The surface this binder covers is a patch of helix, loops and a short stretch of strand, where exposed hydrophobic side chains lie among acidic and basic ones. It belongs to a DUF2093 domain-containing protein from Hyphomicrobiales, and the binder is a helical miniprotein of 90 residues. All structures and effects on binding described here are computed, not measured.

Target sequence: MNRFEGPGAKEARIRYLDGDFQVASPGSFVRCAVTGESIPLDELKYWSVARQEAYVSATVSLAREIESNPAMRKR

Starting binder: SKREKRKILFLLIKKELKKLLKENGVKISDEEINLITQALVVADEEGTIDFKKIAEYFGKAIKEGAVKAFSKVLPEAEEKIKELKKIVNQ

At the outset, the binder's first helix lies against target residues D18 to F21. Its second helix runs past target K45 to W47 and the helix bearing L62 and E65, while its third helix also touches L62. Each variant is built on the reference, the best design so far, and compared with it. Substitutions always refer to the binder.

The first variant combines R3H, F10W, E32F and K63E. In the reference, R3 forms a salt bridge with target D20, F10 rests on target D18 and G19, E32 touches target M72, and K63 hydrogen-bonds to the backbone of target K74 and R75. Predicted binding is reduced, and the model cannot place the binder reliably. Histidine is shorter than arginine and mostly neutral, so the salt bridge is a plausible casualty, but any of the four changes could be responsible.

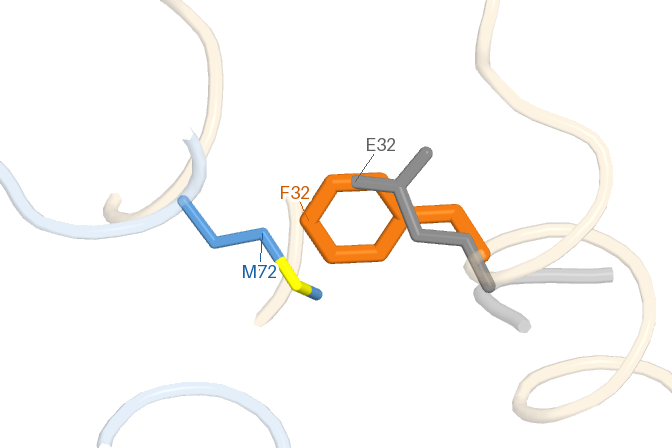
E32F beside target M72, with the old side chain in gray, the new one in orange and the target in blue. The close-ups each come from a single predicted structure, whose polar contacts are dashed; the text follows the consensus of the predictions, so the two can differ.

Next come R6P, E31K and L35R. On the first helix, R6 only grazes target K45; on the second, E31 lies against target E65, and L35 against target S61, L62 and E65. The set is expected to reduce affinity, and no dependable arrangement emerges. Proline may disrupt the first helix, and arginine brings a charge into a partly nonpolar contact.

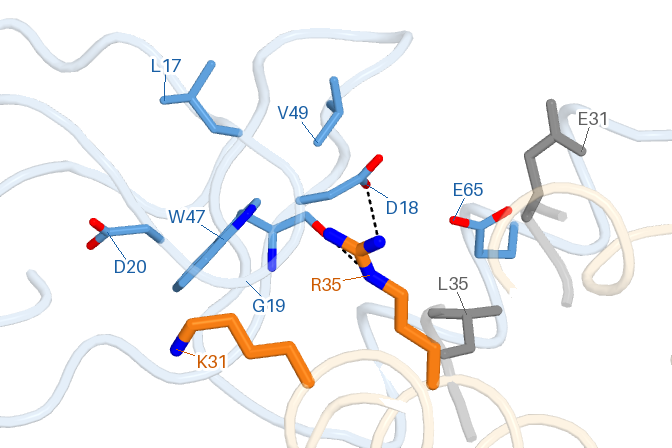
L35R and E31K, with target L17 to D20, W47, V49 and E65.

E32L, Q38F and K63R replace the glutamate touching target M72, a glutamine that lies on target Y46 and hydrogen-bonds to the W47 backbone, and the lysine reaching target K74 and R75. The result is a predicted loss, with the binder's position uncertain. Phenylalanine cannot make glutamine's side-chain hydrogen bond, which offers one possible explanation.

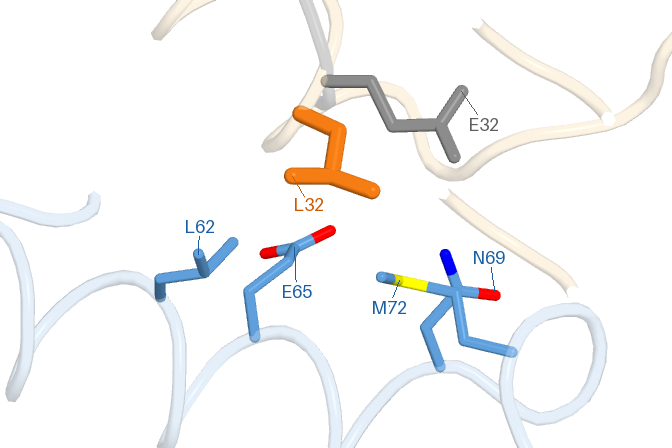
E32L among target L62, E65, N69 and M72.

K63P is tested alone. The lysine sits in a loop after the third helix, touching target R75 and hydrogen-bonding to the backbone there and at K74. Predicted binding is essentially unchanged. Proline keeps the contact with R75 but gives up the hydrogen bonds, suggesting that they contribute little in this design. The starting design remains the reference.

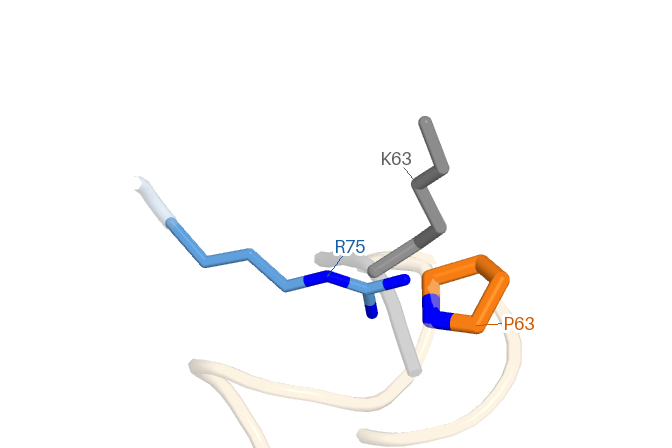
K63P next to target R75, with the old binder overlaid on the new pose.

E32R reverses the charge of the second-helix residue that touches target M72. This substitution is expected to enhance affinity. Arginine still touches M72 and now also lies along target E65, forming a salt bridge with it. A long, positive side chain probably suits this acidic neighbor better than another carboxylate does. Elsewhere, binder E31 gains contact with target S48 and binder A61 with target I66, while binder L35 loses target L62. This variant becomes the reference.

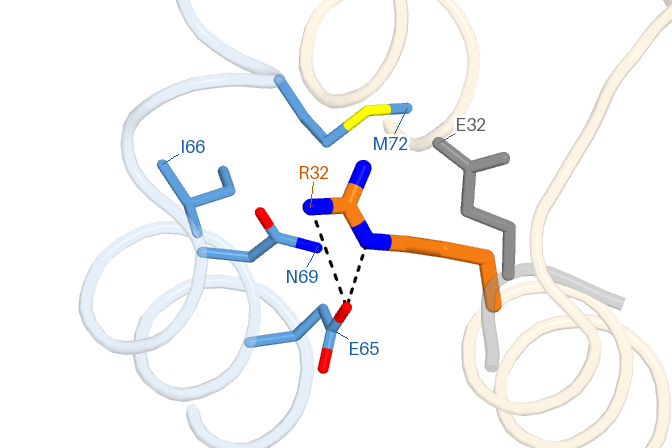
E32R with target E65, I66, N69 and M72.

The next variant changes the second helix with E31L, L35V and Q38M. Here E31 hydrogen-bonds to target S48 and sits near the like charge of target E65, L35 touches target S61 and E65, and Q38 bonds to the target W47 backbone. Predicted binding is sharply reduced, and no trustworthy complex is found. Removing two hydrogen-bonding side chains and shortening the leucine may outweigh any relief of charge repulsion.

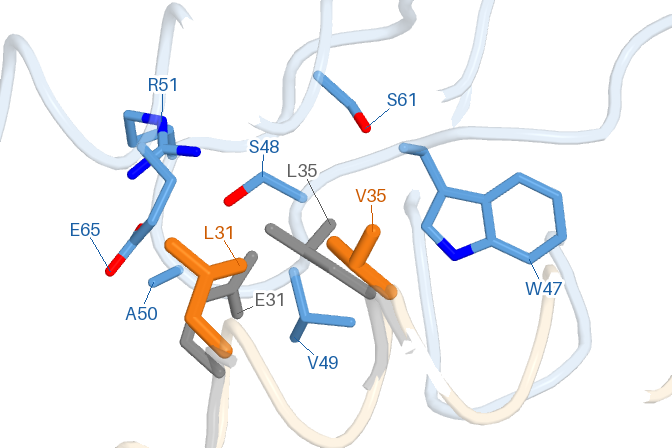
E31L and L35V overlaid on the earlier design's pose, with target W47 to R51, S61 and E65.

F10L, L35I and A39L keep all three positions nonpolar. F10 covers target D18 and G19, L35 meets target S61 and E65, and A39 hardly reaches target Y46 and A58. Together they are expected to hurt considerably, leaving the binding mode unresolved. Shape may be the reason: leucine lacks the flat ring that can lie over a glycine, and isoleucine branches closer to the backbone than leucine.

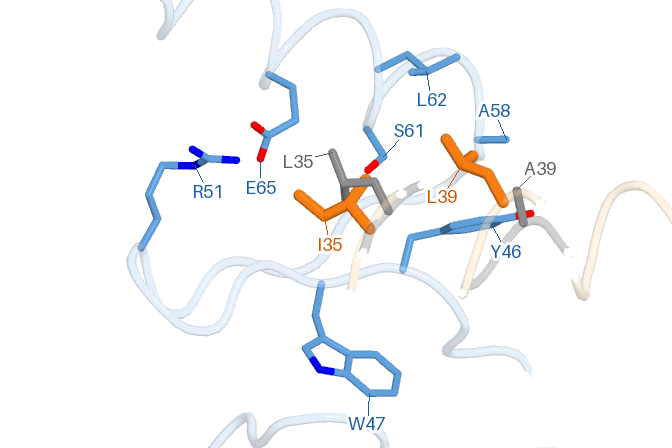
L35I and A39L, with target Y46, W47, R51, A58, S61, L62 and E65.

R3A, K14A and Y57N alter both the first and third helices. R3 and K14 form salt bridges with target D20 and D18, respectively, while Y57 touches target T59 and L62 and hydrogen-bonds to the T59 backbone. A large loss is predicted, without a reliable placement. Alanine can sustain neither salt bridge, so the first helix may lose its hold on the acidic segment, although the asparagine could also contribute.

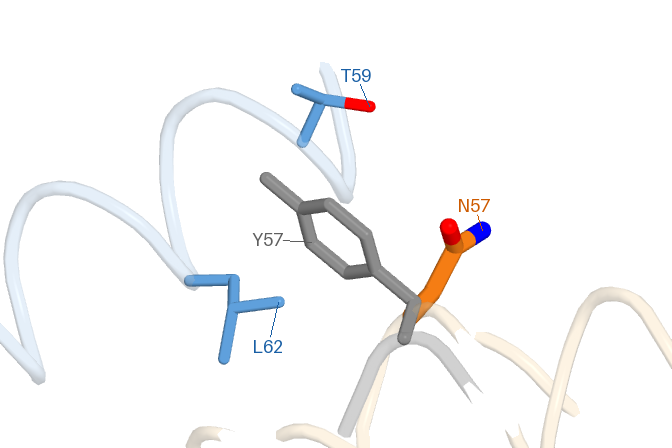
Y57N near target T59 and L62.

In R3K, R6W, L35N and E46Y, the outgoing residues are the arginine paired with target D20, an arginine skimming target L44 and K45, the leucine on target S61 and E65, and a loop glutamate paired with target K45. Affinity is expected to fall steeply, and the model settles on no clear pose. Lysine preserves the charge at position 3 but not arginine's hydrogen-bonding geometry, and asparagine offers less nonpolar surface than leucine. Either might matter, as might the two new aromatic rings.

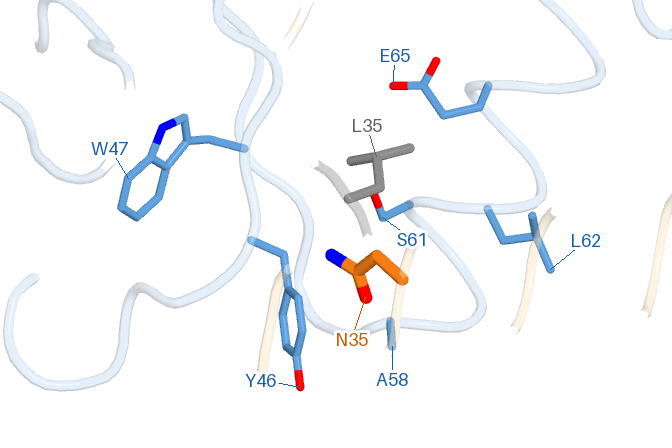
L35N with target Y46, W47, A58, S61, L62 and E65.

Another variant carries R3N, F10A, A39F and A61L. R3 and F10 engage the target's D18 to F21 segment, A39 lies just within reach of target Y46 and A58, and A61 touches target L62 and I66. Predicted binding drops substantially, and the interface cannot be modelled with confidence. The changes strip side-chain contacts from the first helix while adding bulk where there may be too little room.

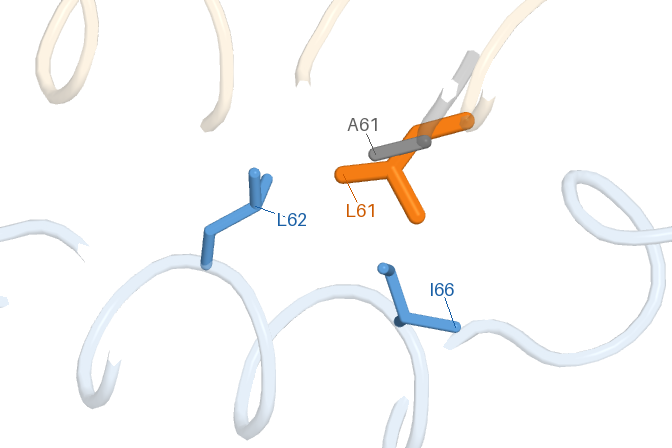
A61L overlaid on the earlier design's pose, beside target L62 and I66.

R3E, Q38I, V42M and Y57K follow. R3 pairs with target D20, Q38 and V42 together cover target K45 to W47, and Y57 meets target T59 and L62. These substitutions are expected to reduce affinity greatly, again with no credible pose. Glutamate would put a negative charge opposite D20, and isoleucine cannot replace glutamine's hydrogen bond, but their separate effects are unknown.

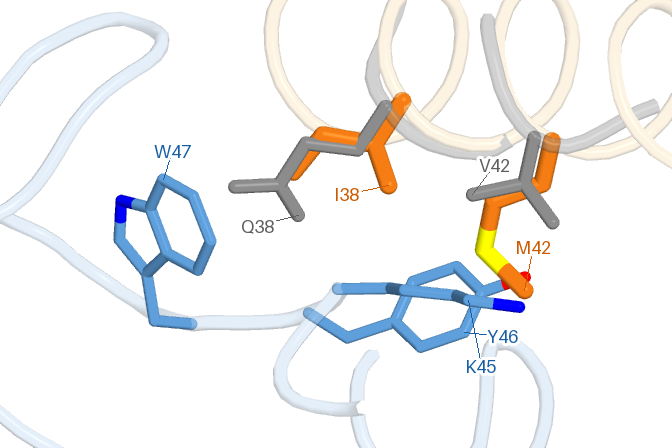
Q38I and V42M overlaid on the earlier design's pose, with target K45, Y46 and W47.

A39I, D50E and A61S change the alanine that grazes target Y46 and A58, a loop aspartate with no persistent target contact, and the alanine on target L62 and I66. Predicted binding is improved. I39 packs against target A58 and L62, S61 touches target M72, and E50 stays out of the interface. Binder L35 also regains target L62.

Isoleucine may fill space that alanine left empty, though no variant tests it alone. Leucine and phenylalanine at this position appeared in predicted losses, but alongside other substitutions, so a preference for its shape remains tentative. All three changes enter the reference.

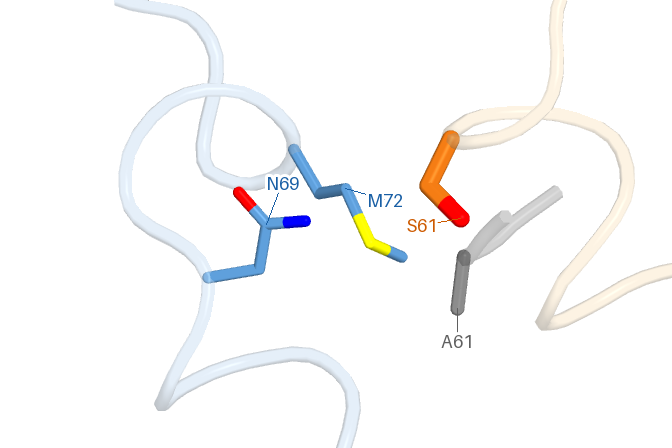
A61S with target N69 and M72, the old binder overlaid on the new pose.

Y57E puts a carboxylate in place of a third-helix tyrosine that now touches only target L62. Expected affinity stays about the same. Glutamate makes no lasting contact and the binder shifts, so that its F58 leaves target L62 and its K80 arrives there. The tyrosine appears dispensable, perhaps because this rearrangement compensates. The reference is kept.

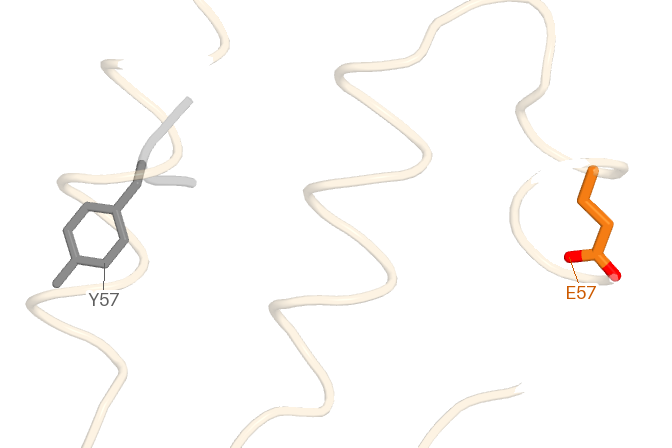
Y57E with the old binder overlaid on the new pose, and no target residue near enough to draw.

R32M, E46D, I54V and Y57M are introduced together. R32 touches target M72 and forms a salt bridge with target E65, Y57 rests on target L62, and neither E46 nor I54 has a steady contact in this reference. The outcome is a large predicted gain. M32 spans target L62, E65 and M72, M57 covers target A58 and L62, and D46 and V54 remain without steady contacts.

The binder shifts too, bringing its T48 onto target K45, its S61 onto target L62 and its I62 onto target I66. Binder K14 loses its salt bridge with target D18, but binder D30 also escapes that residue's like charge. Flexible methionines may mold around the target's hydrophobic helix face well enough to repay the lost salt bridges, though the credit belongs to the whole set. This is the new reference.

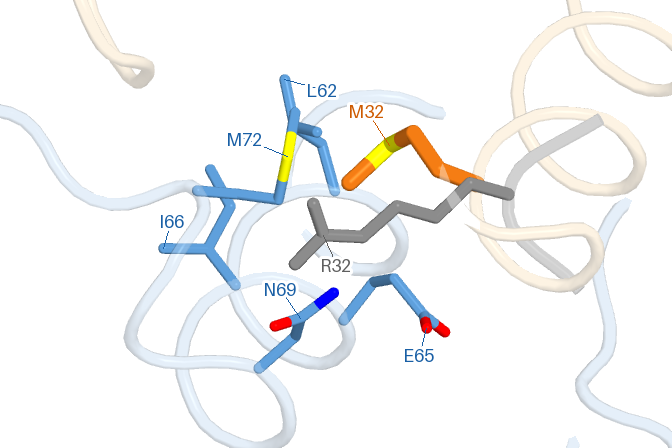
R32M among target L62, E65, I66, N69 and M72.

M32E, I39A and S61A restore three starting residues and are joined by E78V. M32 touches target L62, E65 and M72, I39 touches target Y46 and A58, S61 touches target L62, and E78 on the fourth helix has no regular partner. A marked loss of affinity is predicted. E32 retains only M72 and A39 scarcely reaches Y46, while A61 keeps L62 and V78 stays clear of the target. Thinner packing at positions 32 and 39 is a likely cause, and the return of the salt bridge between binder K14 and target D18 does not make up for it.

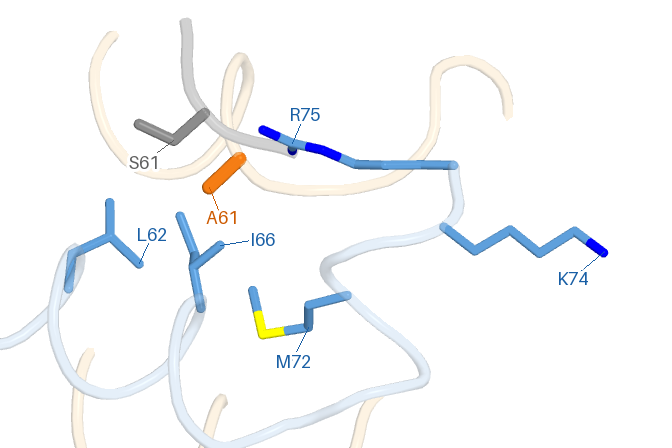
S61A with target L62, I66, M72, K74 and R75.

G59A, S61Y, I62L and E78A mainly affect the end of the third helix. The G59 backbone hydrogen-bonds to target K74, S61 touches target L62, I62 touches target I66, and E78 makes no steady contact. The combination is expected to hurt badly. Binder Y61 meets target I66 instead, while the new residues at 59, 62 and 78 have no stable contacts. The bulky tyrosine may displace this segment, or the backbone may need glycine's flexibility.

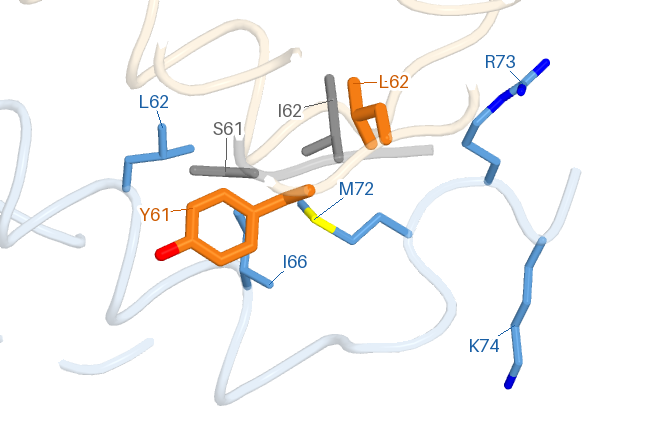
S61Y and I62L, with target L62, I66, M72, R73 and K74.

M32Q, I49E and I62V replace the methionine across target L62, E65 and M72, a loop isoleucine without a steady target contact, and the isoleucine on target I66. Predicted binding is much reduced. Q32 keeps E65 and M72 but loses target L62, V62 touches target M72 instead of I66, and E49 finds no partner. Weaker hydrophobic coverage of the target helix could explain this, although the contacts do not reveal what the new loop charge does.

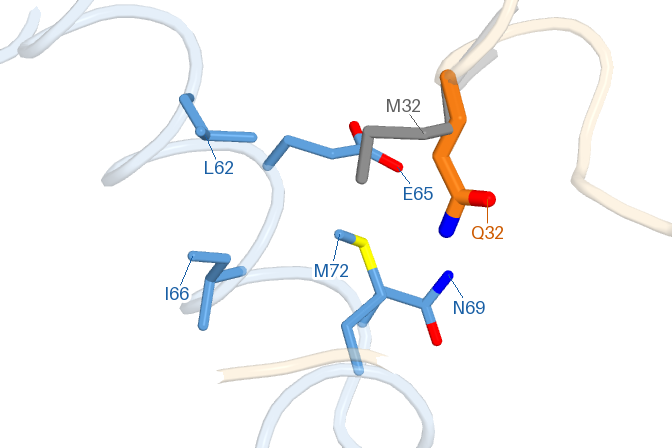
M32Q with target L62, E65, I66, N69 and M72.

The best design overall is the variant that introduced R32M, E46D, I54V and Y57M. Relative to the start, it carries E32M, A39I, E46D, D50E, I54V, Y57M and A61S. Its interface is modelled with confidence, and its predicted binding is far better.

Final binder: SKREKRKILFLLIKKELKKLLKENGVKISDEMINLITQILVVADEDGTIEFKKVAEMFGKSIKEGAVKAFSKVLPEAEEKIKELKKIVNQ

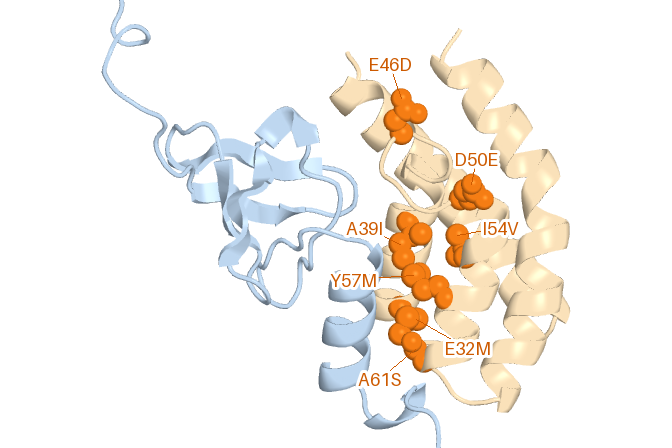
The final complex, with the target in pale blue, the binder in pale orange and side chains that differ from the start as orange spheres.

For this target, the predictions favor close nonpolar coverage of the helix face formed by A58, L62 and I66, together with nearby M72. The binder supplies it with methionines at 32 and 57, leucine at 35, isoleucines at 39 and 62, and phenylalanine at 58, with a small residue at 61. Position 32 has the most direct evidence: arginine is predicted to beat glutamate, and methionine, which also reaches target L62, appears in the best design. Position 57 seems more forgiving.

Around that core, the favored design keeps binder R3 and K7 paired with target D20, F10 over target G19, and N34 hydrogen-bonded to target D18. Binder Q38 bonds to the target W47 backbone, V42 rests on target K45 and Y46, and the backbone of binder G59 and K60 engages target K74.

The predictions argue against an acidic residue at binder position 32, bulk at 61, loss of the packing at 39 and 62, and replacement of R3, F10, L35 or Q38. Apart from the charge at 32, these warnings rest on combined substitutions, so they are less certain for any single position.